Fitting a nanobody to a bacterial antibiotic biosynthesis monooxygenase

The starting design is a nanobody that sits against the strands and loops of a bacterial antibiotic biosynthesis monooxygenase, using all three CDRs. Every structure here is computed, and every effect on binding comes from calculation rather than experiment.

Target: MDRKPFTILVGINLKPGYAQEFLALLDDIIEPMRREESFIDVVALQNQDDPDSIVLYETWLDRHEFETVQRKRDYRRAYEERLPQILREPRTITFFDAVRDVRASQPA

Starting nanobody: QVQLVESGGALVQPGGSLRLSCAASGFTYRILAMRWYRQAPGKEREWVAGMNGRYGSKSYEDSVKGRFTISRDDARNTVYLQMNSLKPEDTAVYYCNVISSGEYWGQGTQVTVSS

This is the structural model for those sequences.
């Protein structure tokens, strides 16, 4: 019953000018994805010096389910088919544990 | 050490209201999500409502939308479930669930909706 949350960083390096199309593709899968019990959140980070370089900072609850179910969801099909055509290099996916998690102090 | 303490469960008539509370303490890592689940007799535990810890966005199971509201009080480190227009089908043990460095569960609080 007790699951262990984990983080992935997904490196997305697009061909020039494809950032808007990528974000639209991402928006289409976010709507069903955000209803998944094992989905926690995603932050799409756009590189300030290269707008076609994006990192997805994703948090999920269950790595096994992510690898065996979530990556294979039918609603991801259009995204997964289009993405290789607009990437300038293959996307990367790296799995992390949080080992420090620090927030700013709140004034009294 | 992490503690989750639910309270507020009671016997109530159909159409009535209750507010459940879950006081969280002992978390040193960021709270990623706060959720309510319920388990009726003879049924599996089901997700009811959730709140994202980073942005505070709320989500609800279809059968409770418009009747239940999840909220939090950061000063008290407490999450609430306001339950309005209660129905006999809402009868269950309600569990607080917090996602942080791991998944944590409270002991549950009984809600009974009966005339």
């Amino acid at each position: 019953m007790d699951r262990k949350p984990f983080t992935i960083l997904v490196g997305i390096n697009l061909k020039p000018g494809y950032a808007q199309e990528f974000l639209a593709l991402l928006d289409d899968i976010i709507e069903p994805m955000r209803r998944e019990e094992s989905f926690i959140d995603v932050v799409a980070l756009q590189n300030q010096d290269d707008p076609d370089s994006i990192v997805l900072y994703e948090t999920w609850l269950d790595r096994h389910e992510f690898e065996t179910v979530q990556r294979k969801r039918d609603y991801r099909r259009a995204y997964e088919e289009r993405l290789p055509q607009i990437l300038r290099e293959p996307r990367t996916i790296t799995f992390f544990d949080a080992v420090r998690d620090v927030r700013a102090s709140q004034p009294a | 050490q992490v503690q989750l303490v639910e309270s507020g469960g009671a016997l109530v008539q159909p159409g009535g209201s209750l507010r459940l509370s879950c006081a969280a303490s002992g978390f040193t890592y960021r709270i990623l999500a706060m959720r309510w689940y319920r388990q009726a007799p003879g049924k599996e535990r089901e997700w009811v409502a959730g709140m994202n810890g980073r942005y505070g966005s709320k989500s609800y199971e279809d059968s409770v939308k418009g009747r239940f509201t999840i909220s939090r009080d950061d000063a008290r480190n407490t999450v609430y479930l306001q339950m309005n227009s209660l129905k006999p089908e809402d009868t269950a043990v309600y569990y607080c669930n917090v996602i942080s460095s791991g998944e944590y569960w409270g002991q549950g609080t009984q809600v009974t909706v009966s005339s």

Numbering is sequential along each chain, with no antibody scheme applied. In CDR1, Y29 lies against target A98, V99 and D101, while R30 forms a salt bridge with target D101. R35 and framework Y37 hydrogen-bond to target E37. In CDR2, N52 and R54 engage target D41, and Y55 rests on target V43. In CDR3, I99 meets target P5, I40 and L61, and E103 pairs with target R3. This design is the current lead until a variant outperforms it.

What does Y29T, a smaller side chain in CDR1, do? Predicted affinity is about the same, so the lead stays. The tyrosine covers target A98, V99 and D101 and hydrogen-bonds to the V99 backbone, whereas threonine only grazes D101. Elsewhere, binder R35 gains a salt bridge and W47 a packing contact with target E37, which may offset the loss.

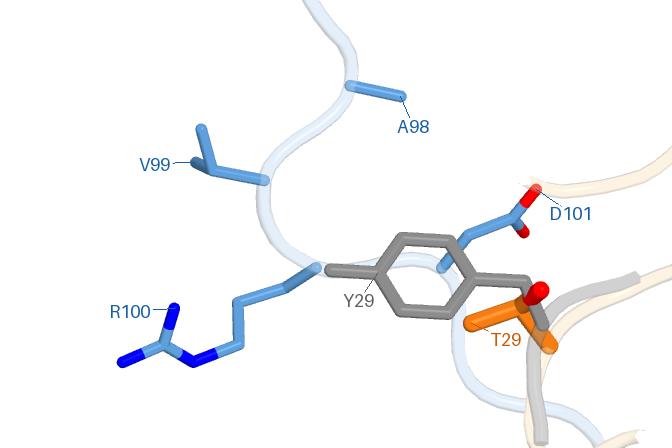
Y29T near target A98, V99, R100 and D101, with the old side chain gray, the new one orange and target residues blue. Only one of the repeated predictions is pictured each time, with dashes for its possible hydrogen bonds; the text counts only contacts that most of the models share.

What if R30G removes the neighboring side chain altogether? It is predicted to improve binding and becomes the current lead. The arginine pairs with target D101 but also brings its positive charge close to target R103. Glycine gives up the salt bridge, and Y29 loses much of its contact, yet the backbones of binder I31 and G53 now hydrogen-bond to target R103. Removing the repulsion and bulk plausibly lets that target arginine settle against the binder's main chain.

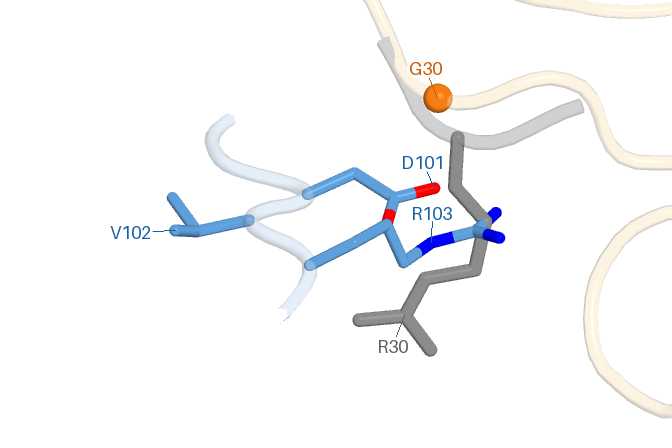
R30G beside target D101, V102 and R103.

How does CDR1 respond to I31E+L32Y? The pair brings a large predicted loss and is dropped. In the lead, I31 bonds through its backbone to target R103, and L32 rests on target P5. The variant has no reliable modelled pose, so its contacts cannot be read. A new charge or a bulky ring could each disturb the loop, and this trial cannot separate them.

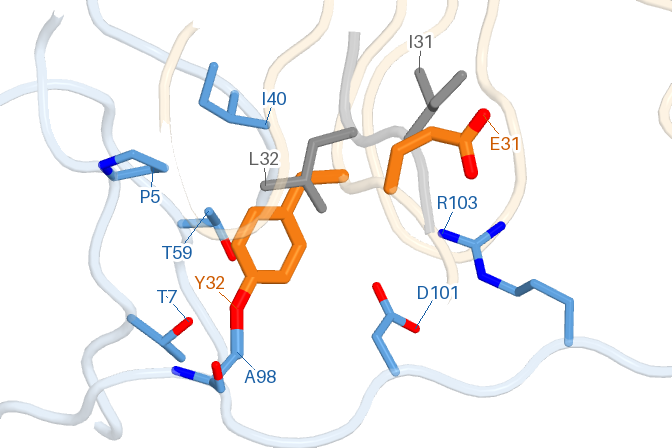
I31E+L32Y with target P5, T7, I40, T59, A98, D101 and R103.

Now take A33F+S101N, in CDR1 and CDR3: what follows? It underperforms in silico, and the lead is unchanged. Phenylalanine packs against target I40, which alanine scarcely reaches, while asparagine, like serine, only brushes target K4 and P5. Binder R35 loses its hydrogen bond to the target F39 backbone, and binder E103 loses one to the R3 backbone. The added bulk may displace these neighbors, though neither mutation can be blamed alone.

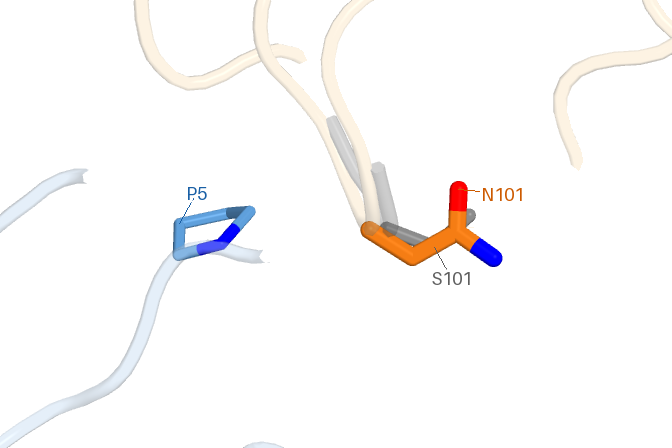
S101N next to target P5.

What about Y55K+E103Q, which shifts charge in CDR2 and CDR3? It is computed to be strongly unfavorable and is set aside. In the lead, Y55 lies against target D41, and E103 holds target R3 through a salt bridge and backbone hydrogen bonds. Lysine might seem suited to an aspartate, but it removes the ring, and glutamine cannot form the salt bridge. No dependable pose emerges to show which matters more.

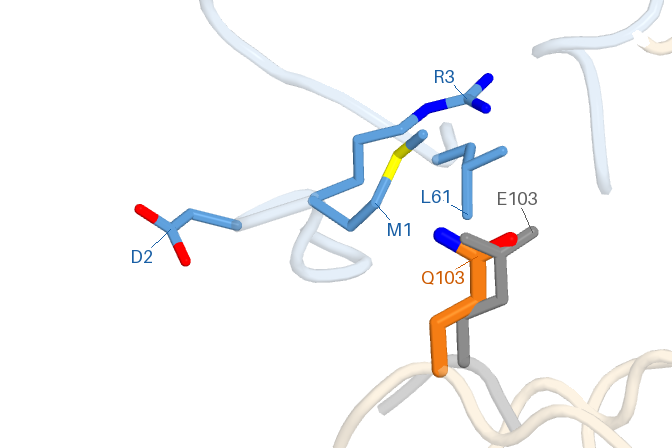
E103Q with target M1, D2, R3 and L61.

Does it matter if I31V trims one carbon from CDR1? Predicted affinity is lower, so isoleucine stays. The backbone hydrogen bond from this position to target R103 disappears, as does the one from binder G53. Binder N52 also loses its bonds to target I40 and D41. The isoleucine side chain may help position CDR1 and CDR2 together.

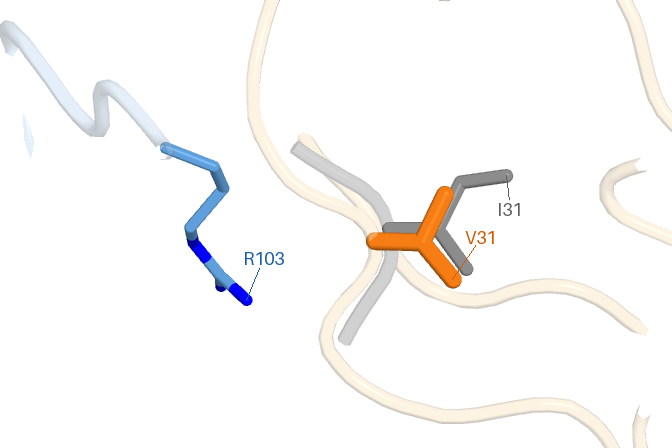
I31V beside target R103.

What happens with Y29M, a flexible nonpolar side chain in place of the ring? The result is a predicted gain, and this variant becomes the current lead. Since R30G, the tyrosine has only skimmed target A98 and V99. Methionine lies against both and reaches target R100, perhaps because it can bend to follow the loop. Binder L32 also gains contact with target T59, and R35 forms a salt bridge with target E37.

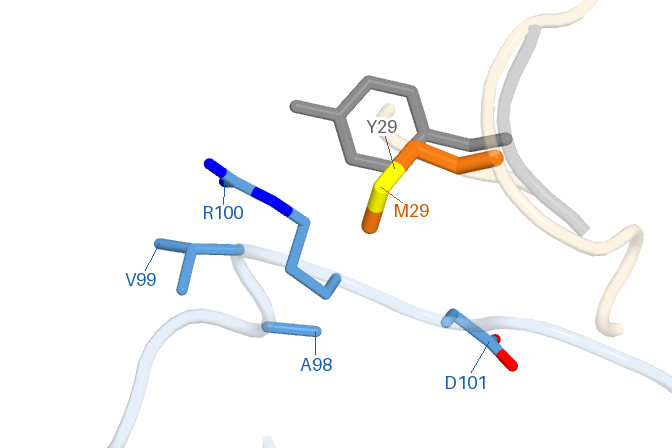
Y29M with target A98, V99, R100 and D101.

How does I31V fare with methionine now at position 29? Here it causes a large predicted loss and is again left out. Valine keeps the backbone bond to target R103 this time, so that bond cannot explain both results. What recurs is the loss of binder N52's bond to the target I40 backbone, which suggests an indirect effect on CDR2. The new L32 contact and R35 salt bridge also go.

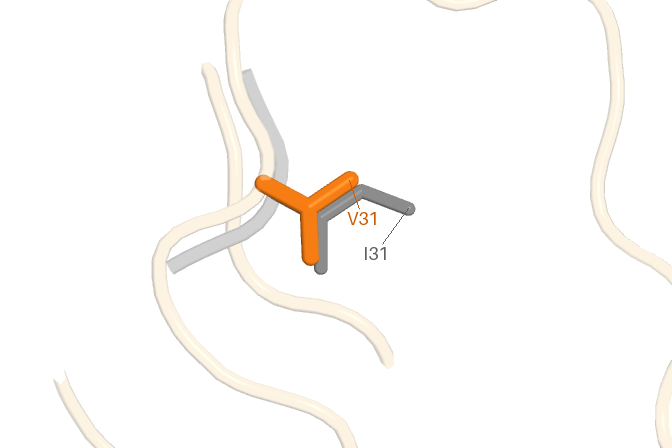
I31V, with no target residue near enough to be drawn.

And if that mutation is paired with one in CDR3, as I31V+G102W? Predicted binding is essentially level with the lead, which stays. Valine again keeps its backbone bond to target R103. Glycine 102 hardly meets target R3 and P5, but tryptophan packs against R3 and K4, whose long side chains offer surface for a broad ring. Since I31V alone is strongly unfavorable in silico on this same lead, the tryptophan appears to compensate.

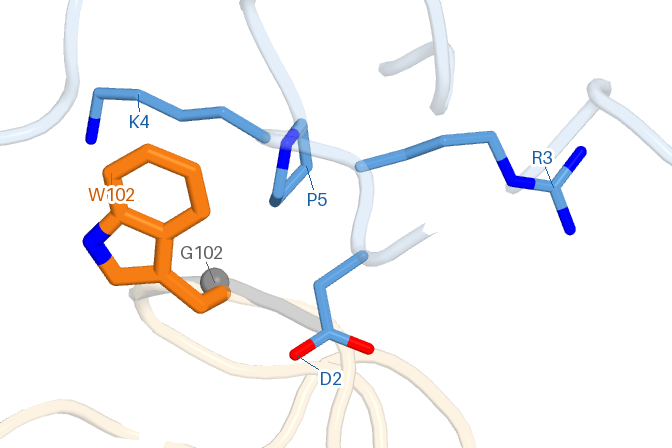
G102W with target D2, R3, K4 and P5.

What comes of S101D, an acid near the target's N-terminus? It is predicted to impair binding severely and is not kept. Serine makes only glancing contact with target K4 and P5, and aspartate gains a backbone hydrogen bond to K4 but no salt bridge. Meanwhile, binder N52 and Y55 lose their contacts with target D41. One local bond apparently does not repay the disturbance across the interface.

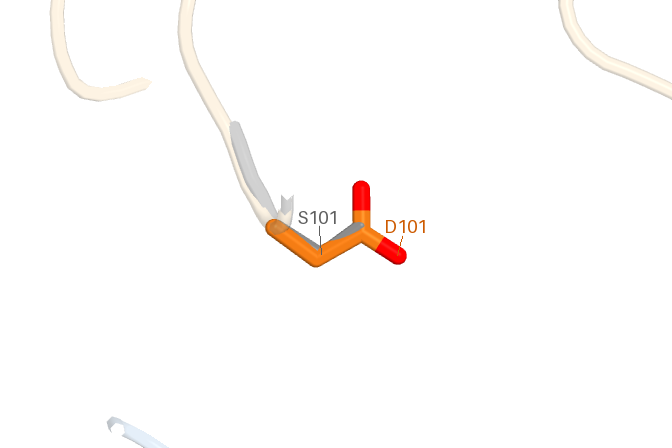
S101D, with no target residue close enough to appear.

What of the opposite charge, S101R? Predicted affinity is again far lower, and serine remains. Arginine merely brushes target K4 and P5, while binder R35 loses its salt bridge with target E37 and L32 leaves target T59. These contacts do not fully explain so large a drop. With both charges faring poorly, the position seems to prefer something small and neutral.

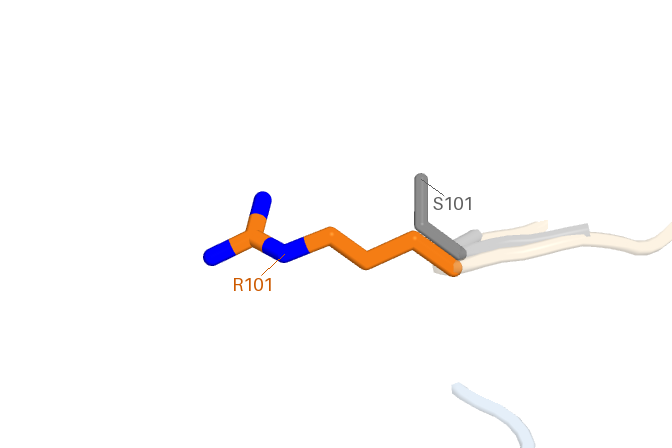
S101R, with no target residue within drawing range.

How does A33L, a larger hydrophobic residue in CDR1, compare? It is computed to be unfavorable, leaving the lead as it is. Leucine makes only slight contact with target F39 and I40, little more than alanine does. Binder G30 loses its backbone bond with target D101, and binder E103 loses a bond to the target R3 backbone. That second loss also accompanies A33F+S101N, suggesting that bulk at position 33 nudges the binder out of register.

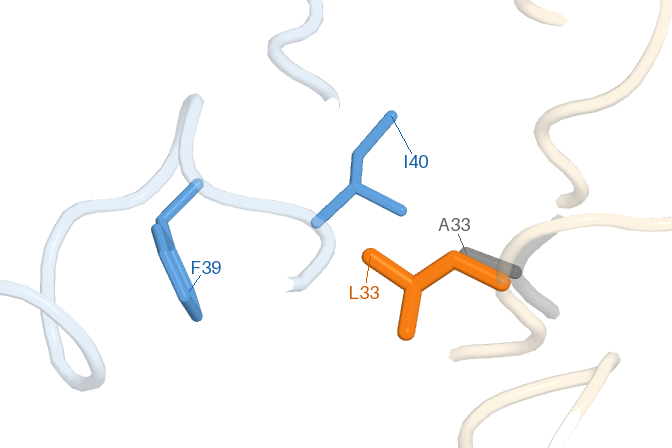
A33L beside target F39 and I40.

What does M29S do to this end of CDR1? There is no appreciable predicted change, and methionine is retained. Serine abandons the packing on target A98, V99 and R100 and only skims D101. Binder Y37 regains contact with target E37 as R35 loses its salt bridge there. The contacts do not explain the tie, but together with Y29T it suggests that position 29 tolerates small polar residues.

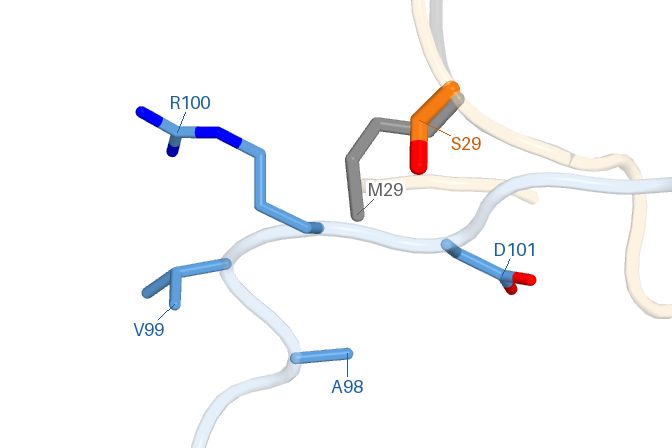
M29S with target A98, V99, R100 and D101.

What does Y55F+G102W bring to CDR2 and CDR3? It outperforms in silico and becomes the current lead. Without the hydroxyl, the ring at position 55 keeps its contact with target D41 and adds the nonpolar V43. Tryptophan again lies against target R3 and K4. Beside it, binder S101 gains a backbone bond to target K4, and binder E103 reaches target L61, though it also nears the like-charged E37. The earlier pairing with I31V points to a contribution from tryptophan, but neither mutation is tested alone, so the gain belongs to the pair.

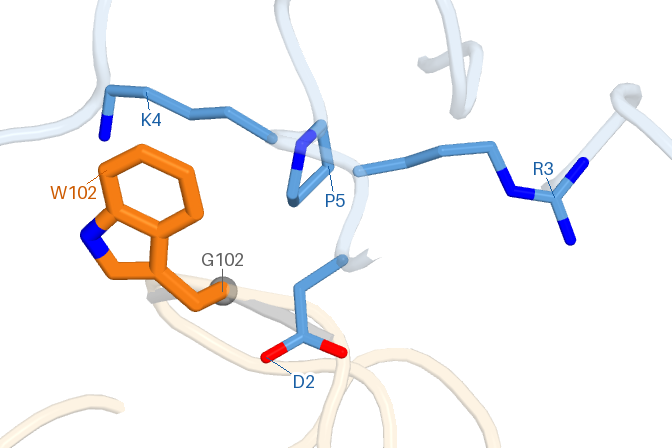
G102W against target D2, R3, K4 and P5.

What is the effect of I99V, one carbon less in CDR3? The predicted loss is large, and the lead keeps isoleucine. Binder I99 packs against target P5 and L61, whereas the valine variant has no trustworthy pose. This single mutation suggests that the full length of isoleucine is needed to fill that hydrophobic patch.

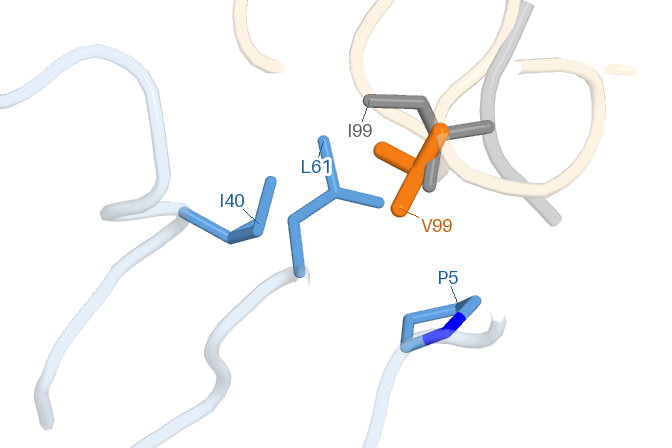
I99V laid onto the earlier design's pose, with target P5, I40 and L61.

Does adding a CDR2 mutation, in S57T+I99V, alter the picture? This variant also underperforms badly in silico and is dropped. Binder S57 has no stable contact with the target, and again no convincing pose is found. The shortened side chain facing target P5 and L61 could account for the result, so little is learned about threonine.

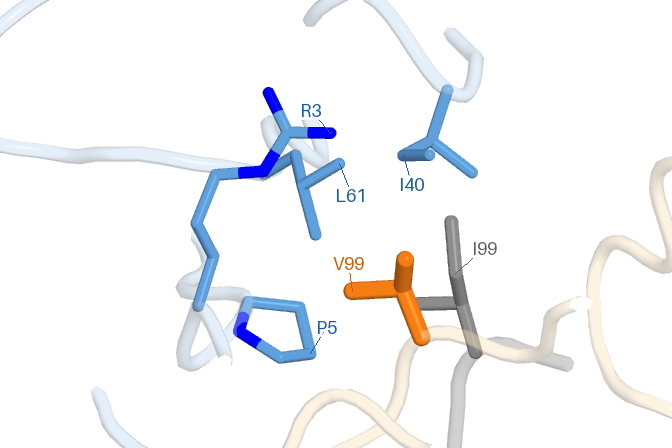
I99V laid onto the earlier design's pose, near target R3, P5, I40 and L61.

How do I99V+S101D behave together in CDR3? Predicted affinity is far lower, and the lead stands. The pair alters both the packing on target P5 and L61 and the residue whose backbone bonds to target K4, and the model cannot place the variant reliably. Each mutation is already strongly unfavorable in silico alone, and there is no sign of compensation.

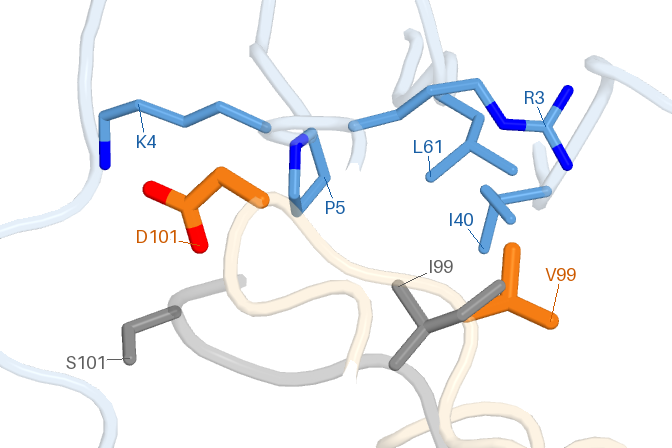
I99V+S101D laid onto the earlier design's pose, with target R3, K4, P5, I40 and L61.

And what of I31V+I99V, which shortens two isoleucines? It is predicted to impair binding greatly and is not carried forward. In the lead, I31 bonds to target R103 and I99 meets target P5 and L61, but the variant yields no credible pose. Although W102 appears to offset I31V earlier, it does not rescue this pair.

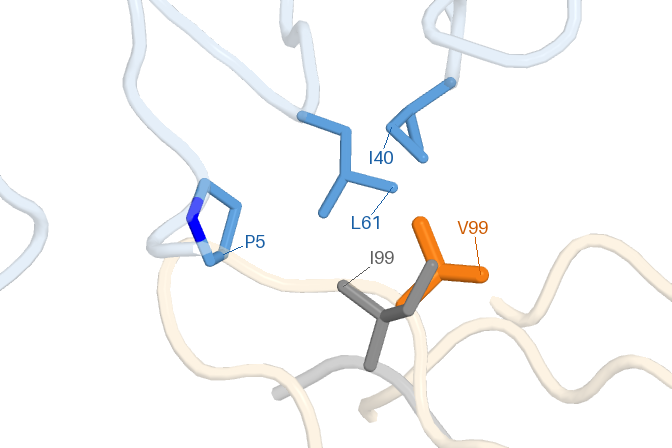
I99V laid onto the earlier design's pose, beside target P5, I40 and L61.

The best design overall carries Y29M+R30G+Y55F+G102W. Its predicted affinity is far higher than the starting design's, and its interface is modelled with confidence.

Final nanobody: QVQLVESGGALVQPGGSLRLSCAASGFTMGILAMRWYRQAPGKEREWVAGMNGRFGSKSYEDSVKGRFTISRDDARNTVYLQMNSLKPEDTAVYYCNVISSWEYWGQGTQVTVSS

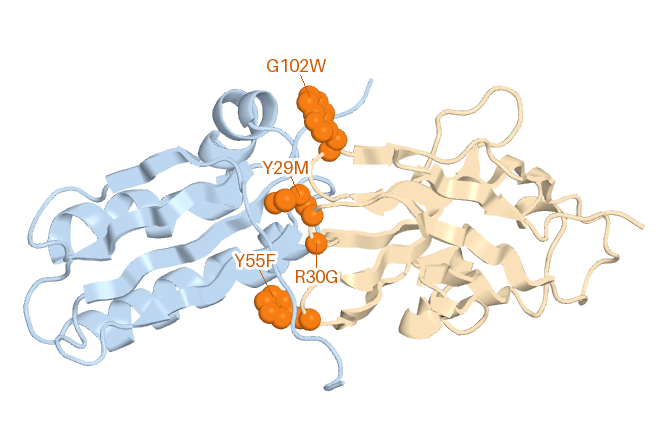
The whole final complex, with the target pale blue, the binder pale orange and side chains that differ from the start as orange spheres.

So what does this target want from a binder? The predictions favor isoleucine at binder position 99, against target P5 and L61, and an unobstructed main chain at positions 30, 31 and 53 to meet target D101 and R103. That means glycine over arginine at 30, with isoleucine kept at 31. Methionine suits position 29, although serine does about as well. Phenylalanine at 55, against target D41 and V43, and tryptophan at 102, against target R3 and K4, are favored as a pair.

The best models also retain a polar network: binder R35 and Y37 with target E37, binder N52 and R54 with target D41, and binder E103 with target R3. None of those binder residues is mutated alone, so their individual worth is uncertain. The predictions argue against valine at binder positions 31 and 99, bulk at 33, either charge at 101, and the pairs I31E+L32Y and Y55K+E103Q.